# Side-chain replacements in a nanobody designed against a Dinghuibacter protein

The starting design was a 117-residue nanobody directed at a T9SS type A sorting domain-containing protein from Dinghuibacter, of which the sequence below may represent a single domain.

Target: MAPHRLYAQTSPLPNPDESEKVVKVYPVPAVTFVNFEFQKDYDKSNSLVIYNFIGKKVYETVSMPAKLTLNVSDYYRGLYIYQVRNKTGEIIDSGKFLVTK

Starting nanobody: QVQLVESGGGLVQSGDSLRLSCTASGRTSGIVNMGWYRQAPGKRRELVADILITGMTFYADSVKGRFTISRDNTKDTVYLQMNSLKPEDTAVYYCNAFDNDEDEEYWGKGTQVTVSS

Predicted structure:
């Protein structure tokens, strides 16, 4: 069993090892903006889709920049899910973030 | 308050299947998603699969095509069907739920899945 102290096992959403992520998402929780920043293997044809907690698509782009800053001040508070896909449609990263007010 | 109870973990051989279940009880009306995370020794806890109240599903790349998350239409129970298991799937699997009305996240105690070669 992995040591509990290393990861604060009772924490809310996981804070995964950033060296293994393709895209770093911050801040979490987000208030006014959230950044999606490629850590490696950036390609101009990568796409980003964001869904709200009822599964509605609230953001989409087919050519995301290496660092995307998204204004979420008009988003309802709550849970959001993102998917980053390559040009062949394969998911290369996905995760969750929380918008708070 | 919500409680999550997992079941279905165990020791299996490479190529086998397992089905995990997780039942939420208590004040479940605000739960908008339930899902599964896993943590292998020496590794960070990672999202495996998630299902929204609407039925939309999300998967980690490493399990796509092999694992299926589903939800009981009338209950606060989710299932993770794990097919074609590999030794790298060995981990403690944790059920997770998020209550969007209360901004509360809930975790199960975890169930061990061990896949031998």
């Amino acid at each position: 069993m992995a040591p509990h102290r290393l990861y604060a096992q009772t924490s809310p959403l996981p804070n995964p090892d950033e060296s293994e992520k393709v895209v770093k998402v911050y801040p979490v929780p987000a208030v006014t903006f959230v950044n999606f920043e490629f850590q490696k293997d950036y390609d101009k044809s990568n796409s980003l889709v964001i869904y709200n907690f009822i599964g509605k698509k609230v953001y989409e782009t087919v050519s995301m920049p290496a660092k995307l800053t998204l204004n979420v001040s008009d988003y309802y508070r709550g849970l959001y899910i993102y998917q980053v896909r390559n040009k062949t449609g394969e998911i290369i990263d996905s995760g969750k973030f929380l918008v708070t007010k | 308050q919500v409680q999550l109870v997992e079941s279905g973990g165990g020791l299996v051989q490479s190529g086998d299947s397992l089905r995990l279940s997780c039942t939420a009880s208590g004040r479940t009306s605000g739960i908008v998603n339930m899902g599964w995370y896993r943590q292998a020794p020496g590794k960070r806890r990672e999202l495996v699969a998630d299902i929204l109240i609407t039925g939309m599903t999300f998967y980690a790349d490493s399990v796509k095509g092999r694992f299926t998350i589903s939800r009981d239409n009338t209950k606060d129970t989710v299932y993770l069907q794990m097919n074609s298991l590999k030794p790298e799937d060995t981990a403690v699997y944790y059920c997770n739920a998020f209550d969007n009305d209360e901004d509360e996240e809930y975790w199960g105690k975890g169930t061990q899945v061990t896949v031998s070669s």

Every structure and binding outcome described here was computed, and none was measured. Residues are numbered sequentially along each chain, without an antibody numbering scheme.

The nanobody lay across the target's strands and adjoining loops. In CDR1, V32 rested on target F53 and N33 on target L79. In CDR2, L52, T54, M56 and F58 covered target Y51, I54, G55, I81 and Q83, while D50 formed a salt bridge with target K96, which framework Y37 also hydrogen-bonded. In CDR3, F98 lay against target L79 and L98, N100 was hydrogen-bonded to target R77 and L79, and D103 paired with the charge of R77. Each mutant was made from, and compared with, the best design up to that point, called the incumbent.

Mutant 1. Relative to the starting design, N33L strengthened the predicted association with the target. The CDR1 asparagine had touched target L79; leucine kept that contact and also reached target K96. The pose shifted, and the backbone of binder D101 lost its hydrogen bond to target R77. Leucine probably suited the nonpolar surface offered by L79 and the hydrocarbon stem of K96 better than an amide did. This mutant became the incumbent.

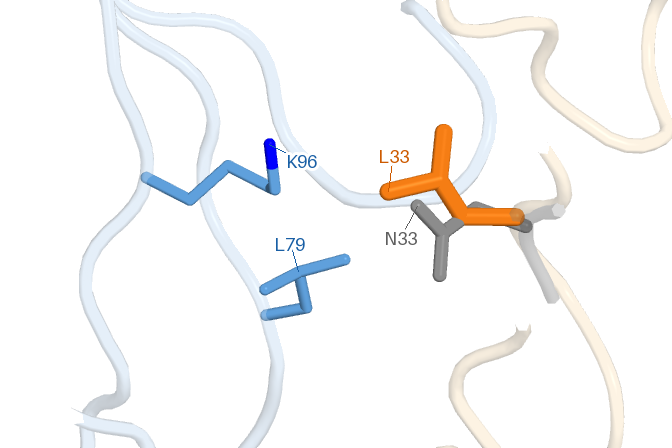
N33L beside target L79 and K96, with the old side chain in gray, the new one in orange and target residues in blue. The close-ups each come from a single predicted structure, whose polar contacts are dashed; a bond that most other predictions lack is treated as absent in the text.

Mutant 2. With N100Q, predicted affinity fell far below the incumbent's, and no reliable binding arrangement emerged. The CDR3 asparagine had rested on target F53 and hydrogen-bonded to the backbone of target L79, while its own backbone bonded to target R77. Glutamine carries the same amide on a chain one carbon longer, which suggested that reach mattered as well as chemistry.

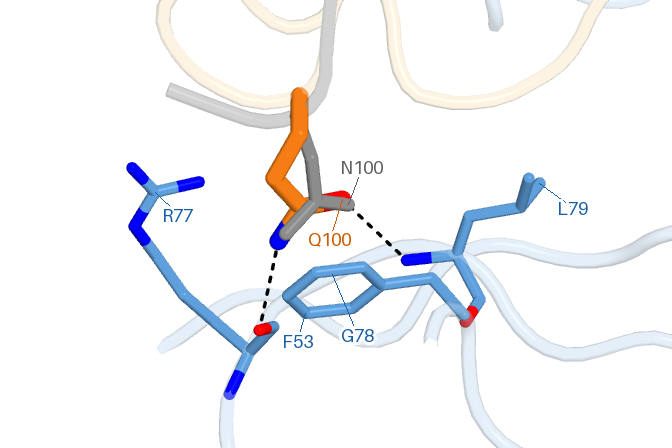
N100Q with target F53, R77, G78 and L79.

Mutant 3. Upon T54I+N100L+D103E, the complex was predicted to form far less readily, and the nanobody had no well-defined position. Binder T54 and N100 had hydrogen-bonded to the backbone at target I54 and L79, respectively, which isoleucine and leucine side chains cannot do. Glutamate preserved the charge with which D103 had engaged target R77, but lengthened its tether. The loss could not be assigned to any one replacement.

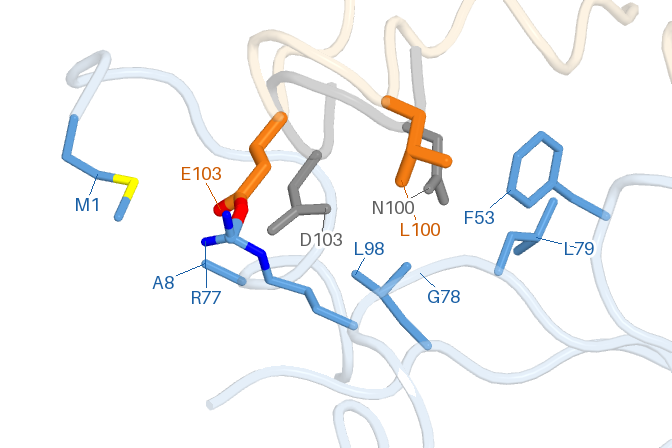
N100L and D103E with nearby target residues, including F53, R77, L79 and L98.

Mutant 4. S29F+I53Y+E105M greatly strengthened the modelled association. Binder position 29 made no lasting contact before or after. In CDR2, I53 had made none either, but tyrosine settled against target F53 and I54. In CDR3, E105 had only grazed target L6, whereas methionine packed against it. Framework D61 also gained contact with target I91, including a hydrogen bond to its backbone. Wider coverage of nonpolar surface was a plausible cause, although no replacement was tested alone. All three passed into the new incumbent.

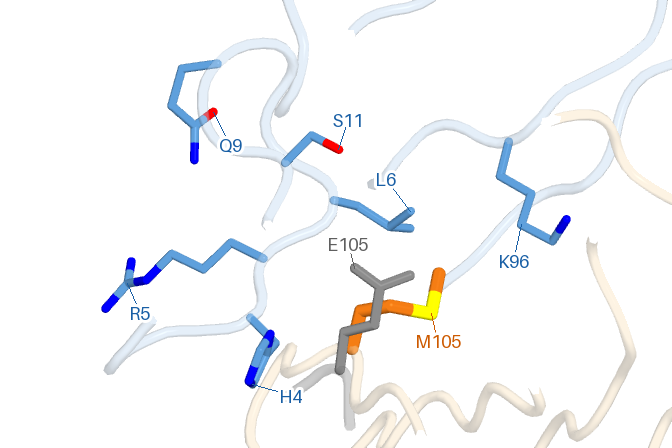
E105M with target H4, R5, L6, Q9, S11 and K96.

Mutant 5. For M105L, computed affinity diminished. Methionine had lain on target L6; leucine met target P12 instead, and binder D61 no longer packed against target I91. Since both side chains are nonpolar, the difference may have reflected methionine's longer, more pliable shape. M105 was kept.

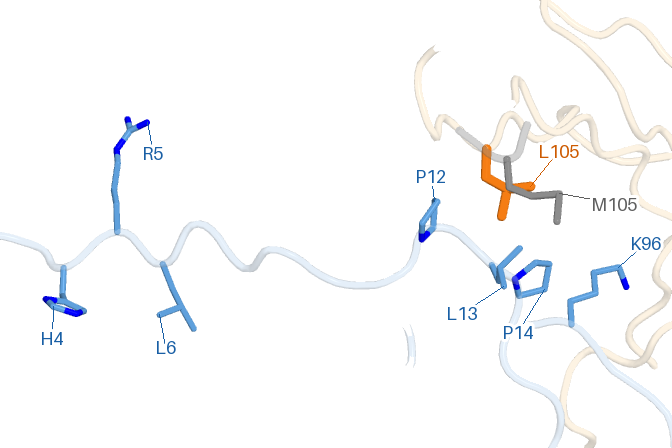
M105L among the target's N-terminal residues, including L6 and P12.

Mutant 6. Upon M56K, the complex was expected to form more readily. This CDR2 position touched target Y51 and G55 both before and after, so the contacts did not explain the gain. Lysine can lay its hydrocarbon stem against a ring while leaving its charged tip in water, which may have suited the site. The incumbent now carried K56.

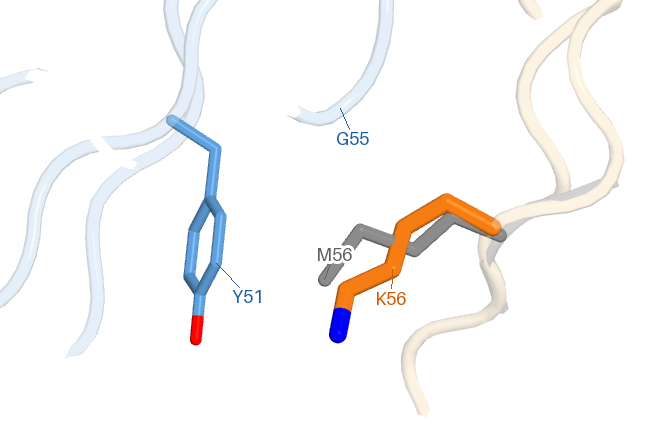
M56K against target Y51 and G55.

Mutant 7. L33M+F58M+D103Y sharply weakened the predicted association and yielded no dependable model of the complex. Binder L33 had covered target L79 and K96, F58 had covered target Y51 and I81, and D103 had formed a salt bridge with target R77. The mutant exchanged a branched side chain and a flat ring for flexible ones and removed the negative charge. Any of these changes could have contributed.

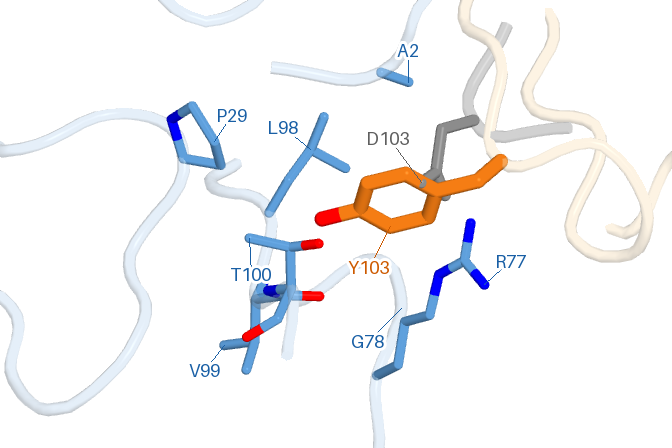
D103Y with surrounding target residues, including R77, G78 and L98.

Mutant 8. With T54I alone, modelled affinity declined. The CDR2 threonine had both touched target I54 and hydrogen-bonded to its backbone. Isoleucine kept only the packing, the pose moved, and binder Y53 came away from target F53 and I54. The threonine hydroxyl thus appeared to hold this part of the loop in register, and it was retained.

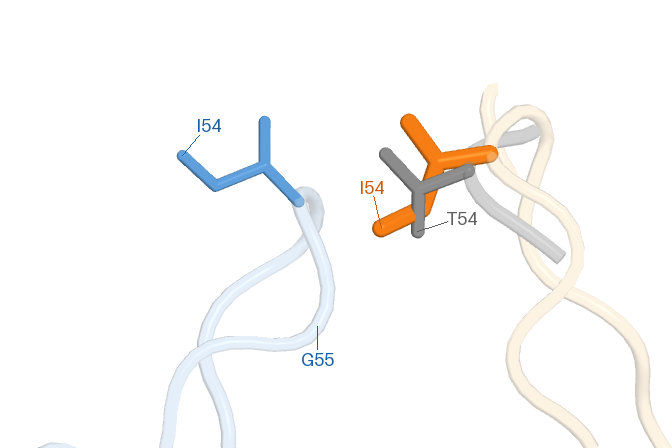
T54I beside target I54 and G55.

Mutant 9. Upon L52D, the complex was predicted to form much less readily, with no convincing fit to the target. The CDR2 leucine had spanned target F53 and I81. Aspartate would have to shed its water against these nonpolar side chains, neither of which could offset its charge, a likely reason for the loss.

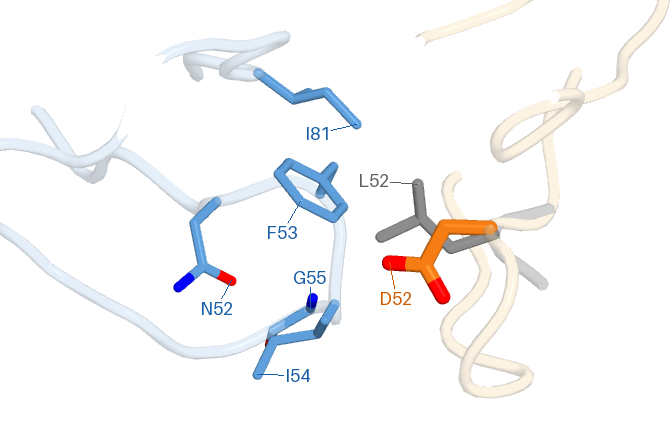
L52D, superimposed on the incumbent's pose, with target residues including F53 and I81.

Mutant 10. E104R left the predicted association essentially unaltered. The CDR3 glutamate had only brushed target H4 and R5, and arginine only brushed target P12. That even a charge reversal made little difference suggested a peripheral position. The incumbent stood.

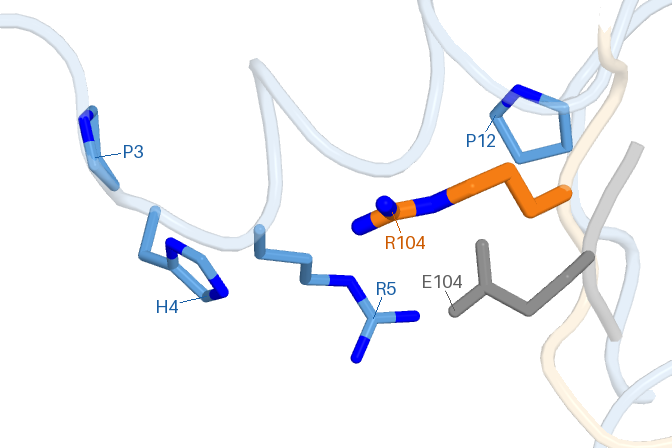
E104R near target P3, H4, R5 and P12.

Mutant 11. For L52P, expected affinity dropped steeply, and the nanobody could not be placed with confidence. Proline is largely nonpolar, but it lacks the reach with which leucine had met target F53 and I81, and it constrains the backbone. Together with L52D, this implied a need for a nonpolar side chain that projects well out from the loop.

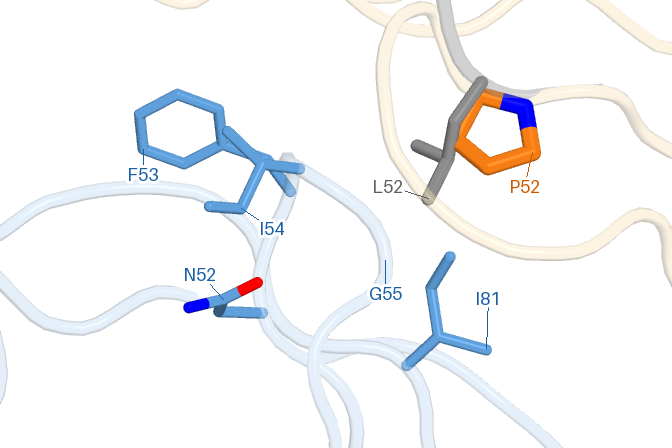
L52P, overlaid on the incumbent's pose, with target residues including F53 and I81.

Mutant 12. Upon K56F, the modelled complex formed far less readily. Lysine had touched target Y51 and G55, whereas phenylalanine touched Y51 and I81 in a shifted pose. Binder L33 left target L79, Y37 lost its hydrogen bond to target K96, and R44 left target E20. Binder L33, Y37 and L47 instead met target L13, P14 and N15, respectively. The rigid ring apparently could not be accommodated where the slender methionine and lysine had been.

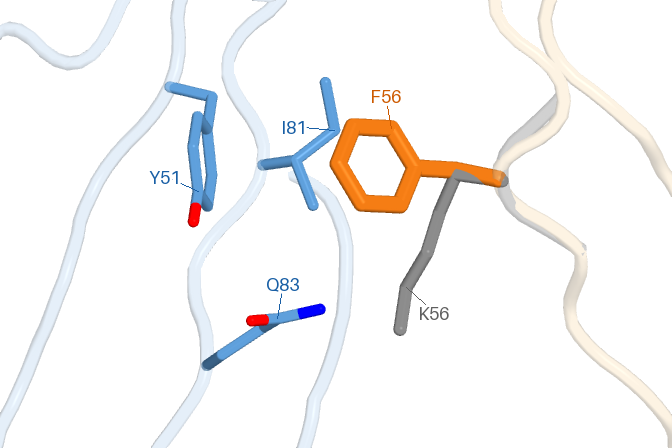
K56F with target Y51, I81 and Q83, the earlier nanobody superimposed on the new pose.

Mutant 13. N100Y greatly weakened the computed association. Tyrosine packed against target F53, R77 and G78 and kept the bond from its own backbone to R77, but asparagine's hydrogen bond to the backbone of target L79 was gone. As the pose shifted, binder L33 left target L79 and L52 left target I81, while binder M105 and L52 picked up target L79 and I54, respectively. The added contacts evidently did not repay the displaced ones.

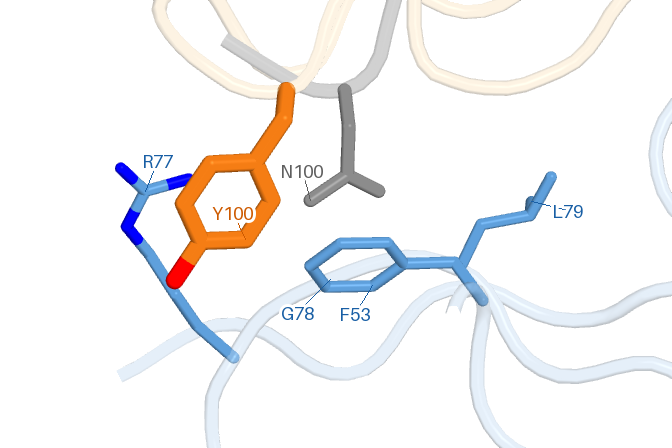
N100Y against target F53, R77, G78 and L79.

Mutant 14. With E104T, predicted affinity stayed about level with the incumbent's. Threonine rested on target T10, in place of glutamate's glancing contact with target H4 and R5. As with arginine, a different partner near the target's N-terminus brought no clear benefit, and E104 remained.

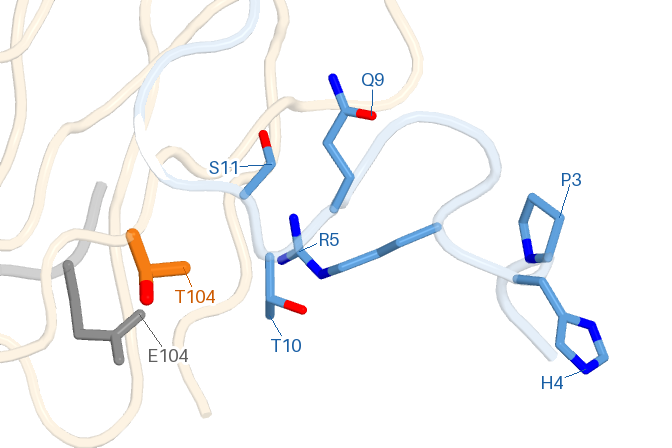
E104T with nearby target residues, including H4, R5 and T10.

Mutant 15. Upon L33P, the complex was expected to form much less readily, and its arrangement became uncertain. Proline probably could not extend to target L79 and K96 as leucine had. It also lacks a backbone NH and may have distorted the end of CDR1.

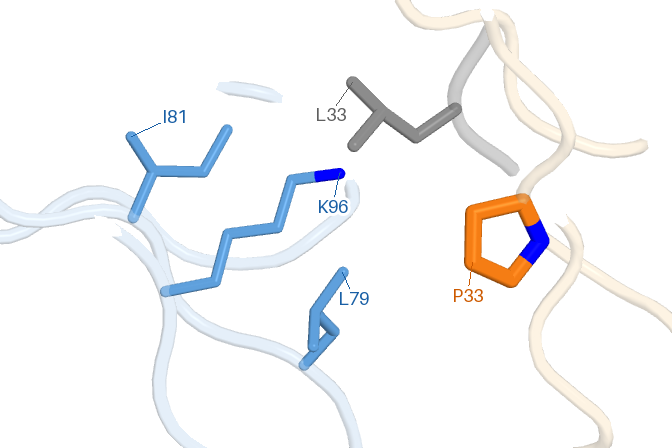
L33P with target L79, I81 and K96.

Mutant 16. F58A severely weakened the predicted association, leaving no trustworthy pose. The CDR2 phenylalanine had lain on the strand residues Y51 and I81 of the target. Alanine removed the whole ring, presumably leaving that surface uncovered.

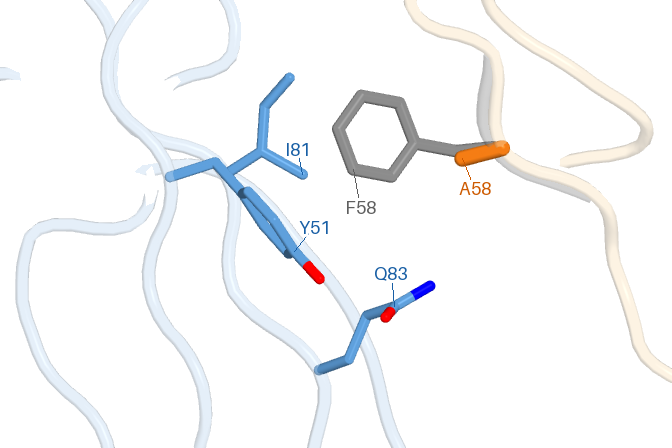
F58A, superimposed on the incumbent's pose, with target Y51, I81 and Q83.

Mutant 17. For N100W, computed affinity fell far below the incumbent's, and no clear binding mode was found. Tryptophan was probably too bulky to reproduce asparagine's fit beside target F53, R77 and the L79 backbone. Every mutant altered at this position had fared much worse, consistent with a site that required a short polar side chain.

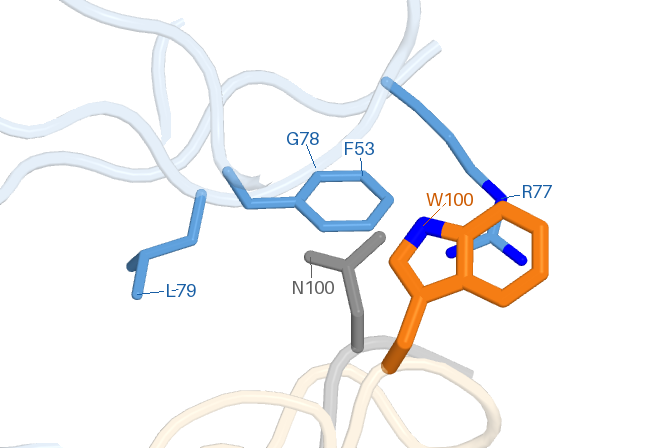
N100W with target F53, R77, G78 and L79.

The best design overall was mutant 6, which carried S29F+N33L+I53Y+M56K+E105M. It had a confidently modelled interface and was predicted to bind far better than the starting design.

Final nanobody: QVQLVESGGGLVQSGDSLRLSCTASGRTFGIVLMGWYRQAPGKRRELVADILYTGKTFYADSVKGRFTISRDNTKDTVYLQMNSLKPEDTAVYYCNAFDNDEDEMYWGKGTQVTVSS

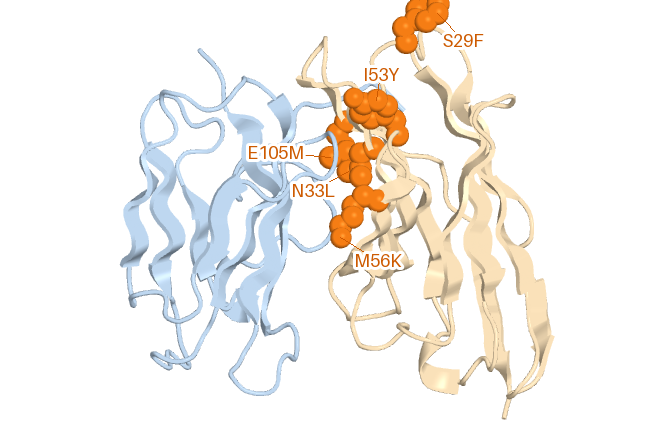
The whole final complex, with the target in pale blue, the nanobody in pale orange and the side chains that differ from the start as orange spheres.

The predictions favored a binder that covered the target's Y51, F53, I54, L79 and I81 with well-fitted nonpolar groups: leucine at binder positions 33 and 52 and an aromatic ring at 58. Polar anchors accompanied this packing, with the short side chains of binder T54 and N100 bonding to the target backbone at I54 and L79. Binder position 56 did best with a flexible lysine, and 105 preferred methionine to leucine, although M105 was not among the final interface's steady contacts.

Other features belonged to the favored design without being tested singly. Binder V32 and Y53 lay on target F53, F98 lay on target L79 and L98, Y37 and D50 engaged target K96, and D103 paired with target R77. Binder position 104 tolerated acidic, basic and neutral side chains. The changes to avoid, according to the predictions, were proline at binder positions 33 or 52, a negative charge at 52, loss of the hydroxyl at 54, a bulky ring at 56, truncation at 58, and anything longer or larger than asparagine at 100.